# Side-chain substitutions in a minibinder against a *Chryseobacterium* PLAT domain protein

A phenylalanine on a β-strand marks the binding site studied here, with other nonpolar residues and lysine-bearing loops around it. The target was a PLAT domain-containing protein from *Chryseobacterium*, possibly a single domain of it, and the binder was a helical protein of 64 residues. Every structure and every effect on binding came from computational prediction, and none was measured.

Target sequence: MPKVSIKNSQSASDLKVYETDVKSLADLLVYKTNSKLKAEANEAFWYIEKFDTFSDLDVYFSDSKATADVLVHFVSDDGSAGWQSEHRLKGKLTKI

Starting binder sequence: SPEDLRFMRELGMSLEELRYFRALGRTAKAEGPDAIRQAKYTIRLYFMDQPRAAIERFIRRILN

In the starting model, binder helix 3 lay across target Phe61 and its neighbors, helix 2 reached target Asn8 and Lys50, and the loop after helix 3 met target Lys32. Each mutant was made from, and compared with, the best design so far, called the parent. All substitutions were in the binder.

## 1. Mutant A35N, Q38I, Y41W

The triple substitution A35N, Q38I, Y41W lowered predicted affinity. In the parent's helix 3, Ala35 rested on target Asn8, and Tyr41 on target Glu19 and Phe61. Binder Gln38 lay against target Lys7, Asn8, Tyr60 and Phe61 and hydrogen-bonded to the Phe61 backbone, which an isoleucine side chain cannot do. The mutant could not be placed reliably, and no single substitution could be blamed.

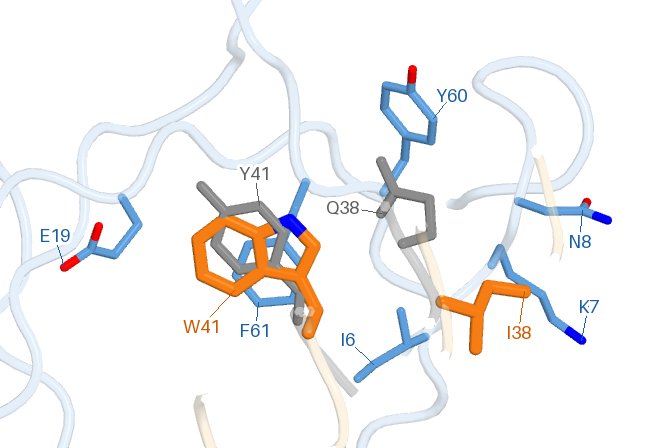
Q38I and Y41W near target Ile6, Lys7, Asn8, Glu19, Tyr60 and Phe61, with old side chains gray, new ones orange and target residues blue. Throughout, dashed lines are the polar contacts of just the one model drawn; some don't hold up in repeat predictions, and the text doesn't count them.

## 2. Mutant Y20H, L45N, Y46M

With Y20H, L45N and Y46M, predicted binding was weaker. Binder Tyr20 had leaned on target Lys50 and hydrogen-bonded to its backbone. Binder Leu45 had covered target Ile48, Phe61 and Phe74, while binder Tyr46 lay against target Ile48 and Lys50. No dependable complex emerged. Placing polar asparagine on a hydrophobic patch was plausibly costly, although the three effects were not separated.

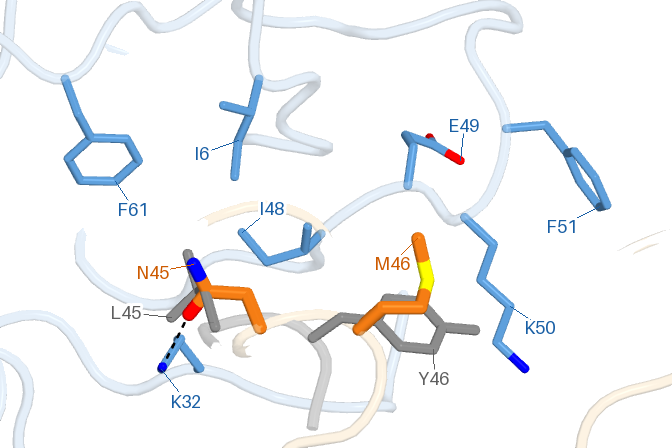
L45N and Y46M with target Ile6, Lys32, Ile48, Glu49, Lys50, Phe51 and Phe61.

## 3. Mutant D34L

D34L was inferior by the score. Binder Asp34, in helix 3, had only grazed target Tyr60, yet the leucine version had no well-defined binding mode. So small a contact did not explain the result. Aspartate often stabilizes the start of a helix, so the cost may have arisen within the binder.

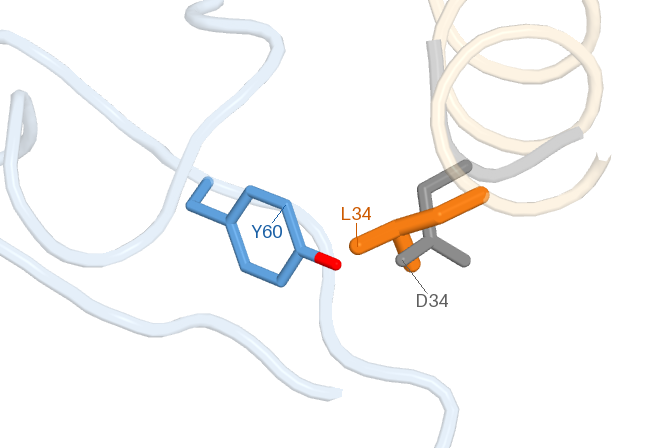
D34L beside target Tyr60.

## 4. Mutant E17D

Predicted affinity rose sharply with E17D. Binder Glu17, in helix 2, had simply rested against target Lys50, whereas Asp17 formed a salt bridge with it. Both acids carry the same charge, so the shorter side chain probably positioned its carboxylate better. Binder Met48 also gained contact with target Phe74. This mutant became the parent.

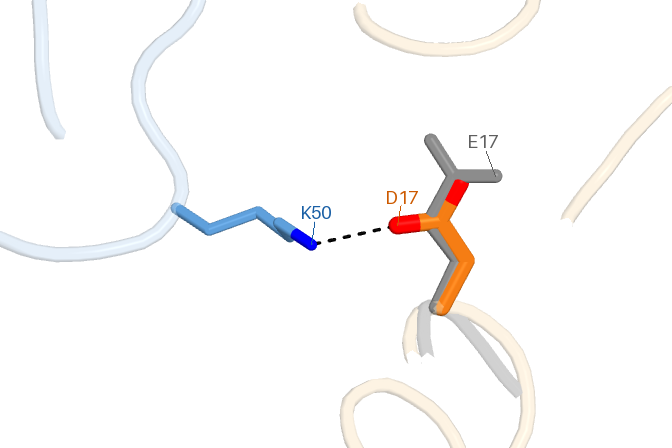
E17D beside target Lys50.

## 5. Mutant Y46F

Y46F left predicted binding essentially unchanged. Like the tyrosine, binder Phe46 lay against target Ile48 and Lys50 and hydrogen-bonded through its backbone to target Lys32. The hydroxyl group therefore appeared dispensable. The parent was retained.

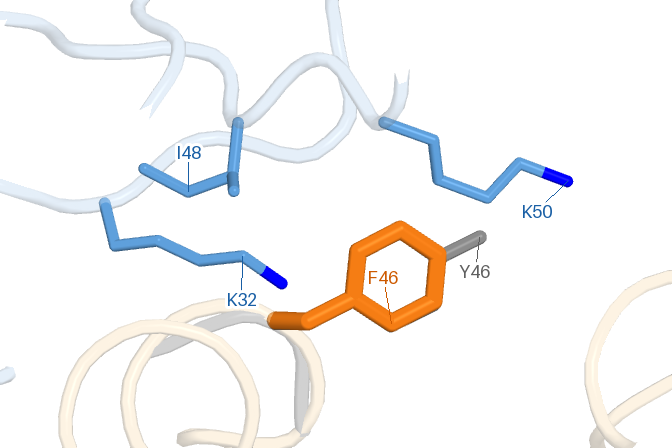
Y46F with target Lys32, Ile48 and Lys50.

## 6. Mutant L45W

Predicted binding was much weaker after L45W. Binder Leu45 had fitted against target Ile48, Phe61 and Phe74, but with tryptophan the model found no convincing placement. Hydrophobicity alone was evidently insufficient, and the large, rigid indole probably exceeded the available space.

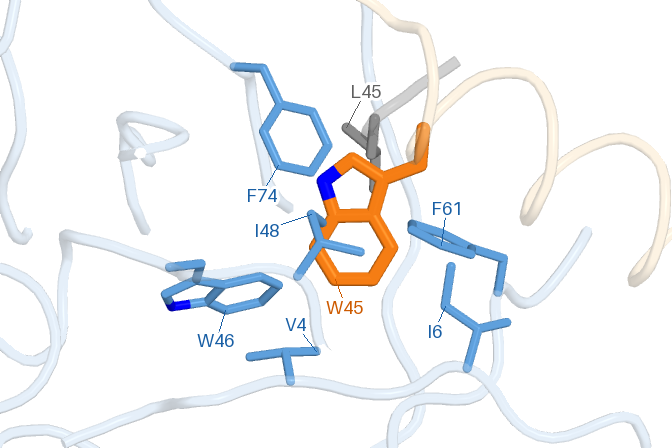
L45W among target Val4, Ile6, Trp46, Ile48, Phe61 and Phe74.

## 7. Mutant E56A

E56A was superior by the score. Position 56, in binder helix 4, made no lasting contact with the target as either residue. Elsewhere, binder Tyr41 gained a hydrogen bond to target Glu19, and binder Arg44 gained a salt bridge to the same residue. The benefit seemed indirect, perhaps arising from alanine's helix preference or the removal of a negative charge. The mutant, carrying E17D and E56A, became the parent.

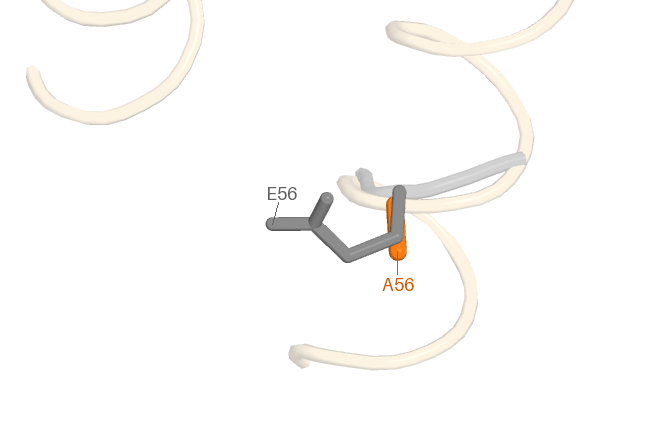
E56A, with no target residue near enough to be drawn.

## 8. Mutant E31L

Predicted affinity held steady with E31L. Binder Glu31, in helix 2, had hydrogen-bonded to target Asn8, and leucine packed against that residue instead. The two interactions appeared to be of similar value, and the substitution was not kept.

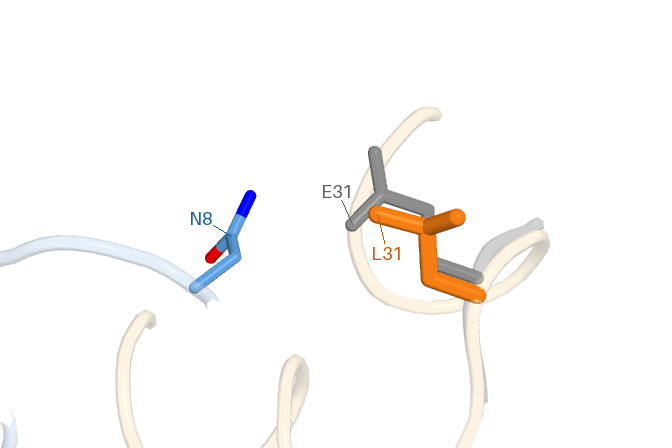
E31L beside target Asn8.

## 9. Mutant M48K

M48K caused a steep fall in predicted affinity. From the loop after helix 3, binder Met48 had touched target Lys32 and Phe74. Lysine kept the Lys32 contact but lost the aromatic ring. It likely both sacrificed nonpolar packing and brought one positive charge close to another.

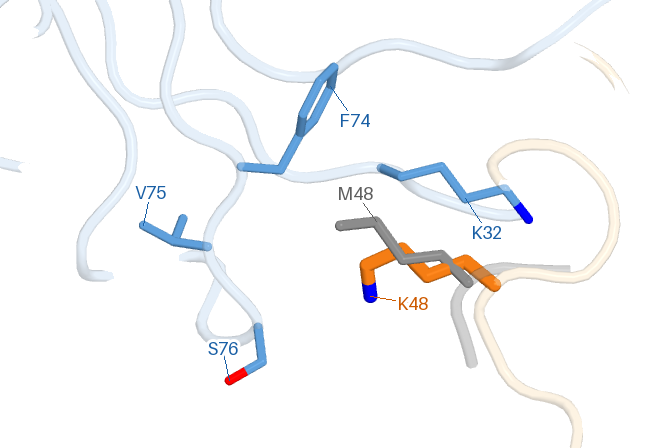
M48K with target Lys32, Phe74, Val75 and Ser76.

## 10. Mutant D17N

The D17N mutant had weaker predicted binding. The salt bridge from binder Asp17 to target Lys50 became a hydrogen bond from Asn17. Because asparagine is nearly the same size as aspartate but neutral, the comparison suggested that charge mattered as well as length.

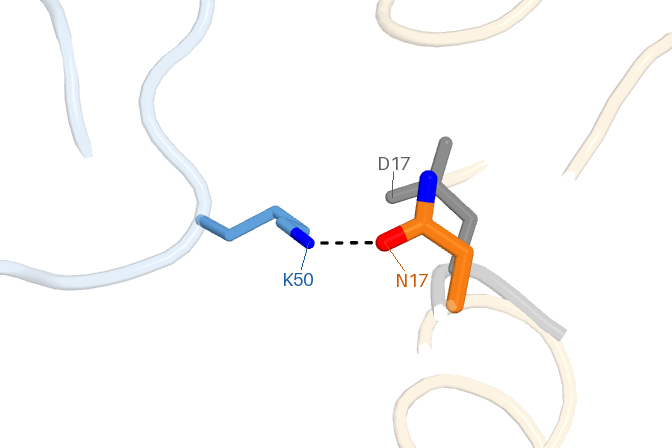
D17N beside target Lys50.

## 11. Mutant T42Y

T42Y was markedly inferior by the score. Binder Thr42, in helix 3, had only brushed target Ile6. Tyrosine packed against target Ile6, Ile48 and Lys50 and hydrogen-bonded to the backbone of target Glu49, but binder Tyr41 lost its hydrogen bond to target Glu19. The bulky ring may have shifted the helix, costing more than the added contacts returned.

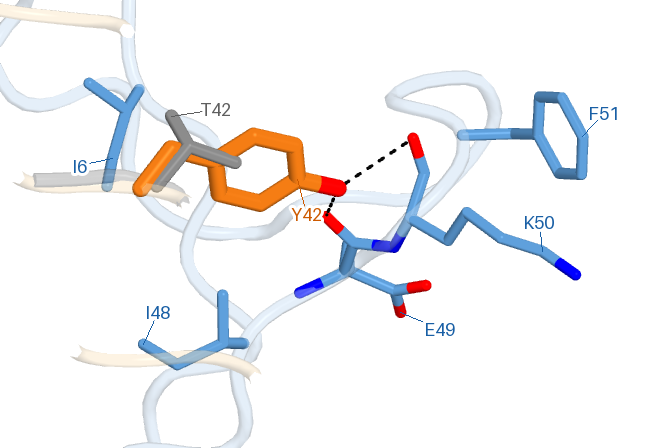
T42Y with target Ile6, Ile48, Glu49, Lys50 and Phe51.

## 12. Mutant E31L, Y46F, I62L

Combining E31L, Y46F and I62L made no appreciable difference to predicted binding. Binder Leu31 again replaced a hydrogen bond to target Asn8 with packing, and binder Phe46 preserved the tyrosine's contacts. Position 62, in binder helix 4, engaged the target with neither side chain. None of the three was adopted here.

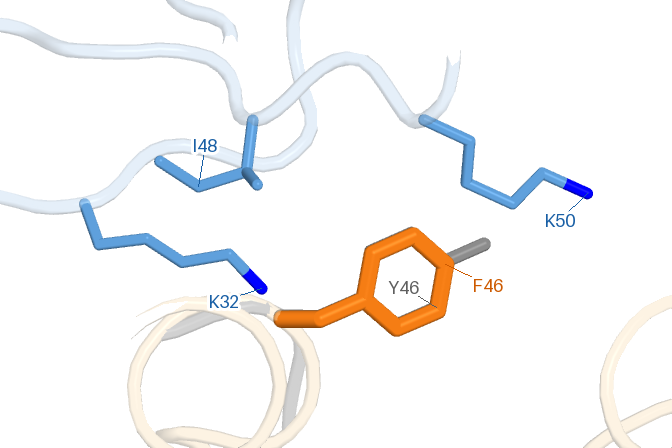
Y46F with target Lys32, Ile48 and Lys50.

## 13. Mutant R44H

Predicted affinity fell with R44H. Binder Arg44, in helix 3, had formed a salt bridge with target Glu19, whereas the shorter, mostly neutral histidine made no persistent contact. Binder Tyr41 also lost its hydrogen bond to Glu19, and binder Met48 parted from target Phe74. The arginine may thus have helped to seat this end of the helix.

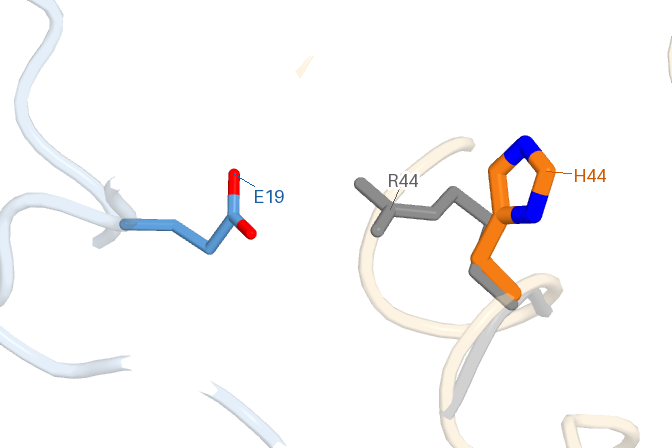
R44H near target Glu19.

## 14. Mutant D17H

D17H weakened predicted binding greatly. The parent's Asp17 had paired with target Lys50, but the histidine mutant yielded no trustworthy complex. Like asparagine, histidine lacks the negative charge, and its bulkier ring may account for the larger penalty.

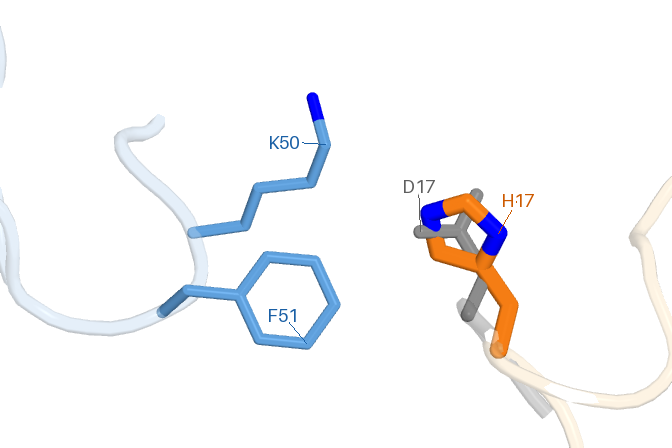
D17H near target Lys50 and Phe51.

## 15. Mutant L5E, K40R, Y46F

Together, L5E, K40R and Y46F gave stronger predicted binding. Binder positions 5, in helix 1, and 40, in helix 3, had no stable target contact before or after. Binder Phe46 kept the tyrosine's contacts with target Lys32, Ile48 and Lys50, so the contacts did not explain the gain. The earlier neutrality of Y46F hinted at a role for the other substitutions, but neither was tested alone. All three passed into the new parent.

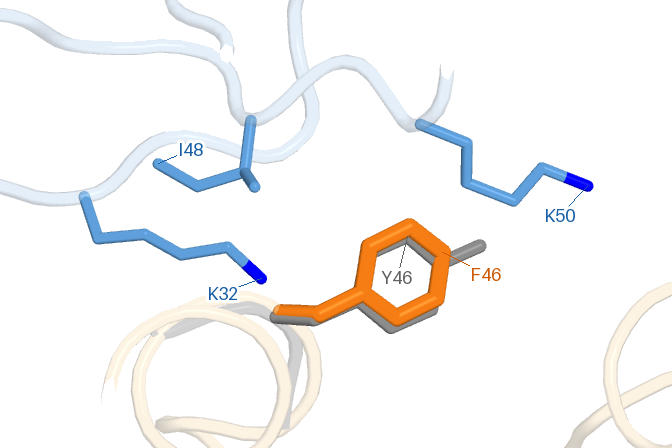
Y46F with target Lys32, Ile48 and Lys50.

## 16. Mutant L45Q

With L45Q, predicted affinity dropped heavily. Binder Leu45 had covered target Ile48, Phe61 and Phe74 and made a backbone hydrogen bond to target Lys32. The glutamine mutant could not be positioned with confidence, probably because its amide suited this nonpolar surface poorly. Taken with the tryptophan result, this suggested requirements for both hydrophobicity and moderate size.

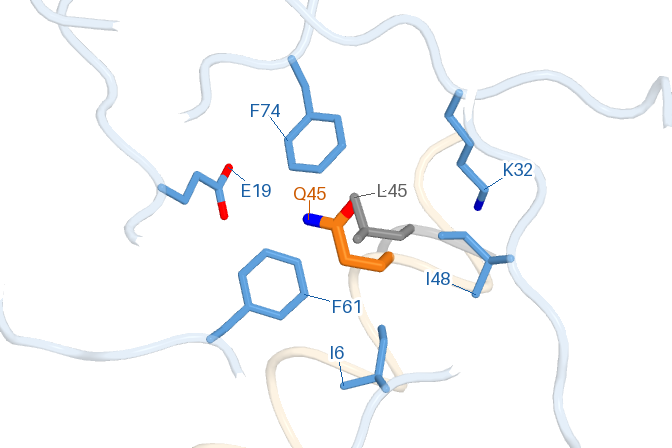
L45Q among target Ile6, Glu19, Lys32, Ile48, Phe61 and Phe74.

## 17. Mutant E31L

On the updated parent, E31L was neither superior nor inferior by the score. Packing by binder Leu31 once more replaced the glutamate's hydrogen bond to target Asn8, consistent with a tolerant position. Glutamate was retained.

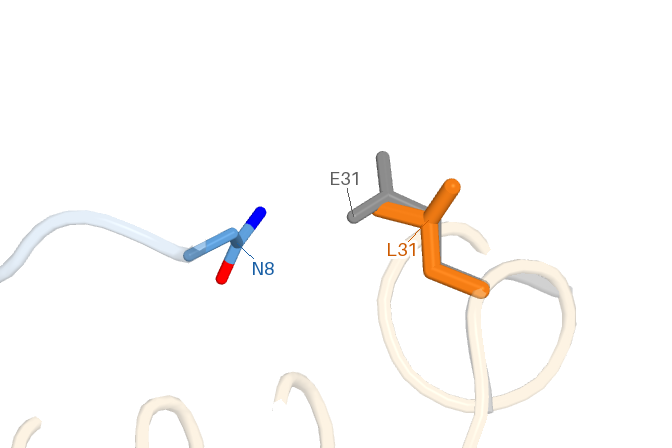
E31L beside target Asn8.

## 18. Mutant G25A

G25A left predicted affinity about where it was. Neither glycine nor alanine at this position in binder helix 2 made a sustained contact with the target. Alanine generally favors helices more than glycine does, but no advantage was apparent, and the parent stood.

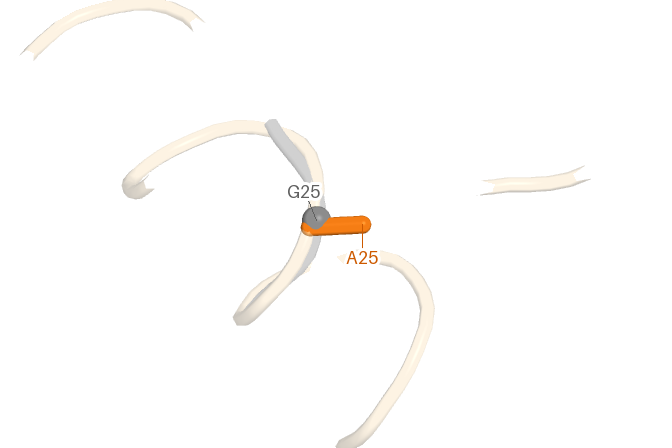
G25A, with no target residue near enough to be drawn.

## The resulting design

The best design was mutant 15, which carried L5E, E17D, K40R, Y46F and E56A. Its interface was modelled with confidence, and its predicted binding was much stronger than that of the starting design.

Final binder sequence: SPEDERFMRELGMSLEDLRYFRALGRTAKAEGPDAIRQARYTIRLFFMDQPRAAIARFIRRILN

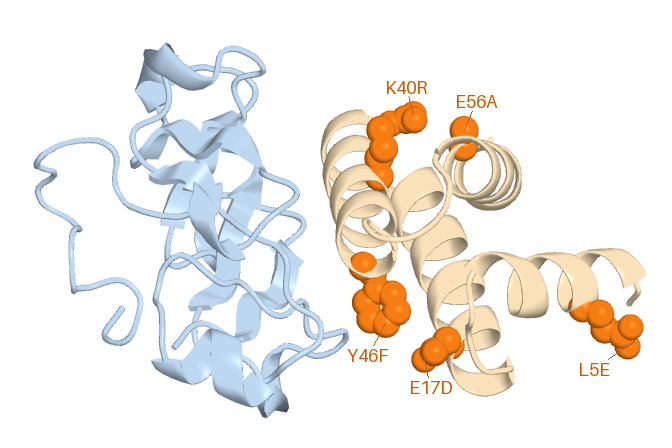
The final complex, with the target pale blue, the binder pale orange and side chains that differ from the start shown as orange spheres.

## What the target wants from a binder

The predictions favored a medium-sized aliphatic residue, leucine, at binder position 45, against target Ile48, Phe61 and Phe74. Beside it they favored methionine at 48, reaching target Phe74, and either tyrosine or phenylalanine at 46, against target Ile48 and Lys50.

Around this nonpolar center, the preferred partners were complementary in charge. Binder position 17 was best as a short acid paired with target Lys50. Position 44 favored arginine, which shared target Glu19 with binder Tyr41. Binder Tyr20 and Gln38 hydrogen-bonded to the target backbone at Lys50 and Phe61, respectively, and binder Arg37 engaged target Tyr60, Phe61 and Asp63. None of these four supporting residues was varied alone, so their individual importance remained uncertain.

Binder position 31 accepted glutamate or leucine, and changes away from the interface could also raise predicted affinity. The predictions disfavored a polar or oversized residue at 45, lysine at 48, a bulky ring at 42, leucine at 34, and loss of the charge at 17 or 44.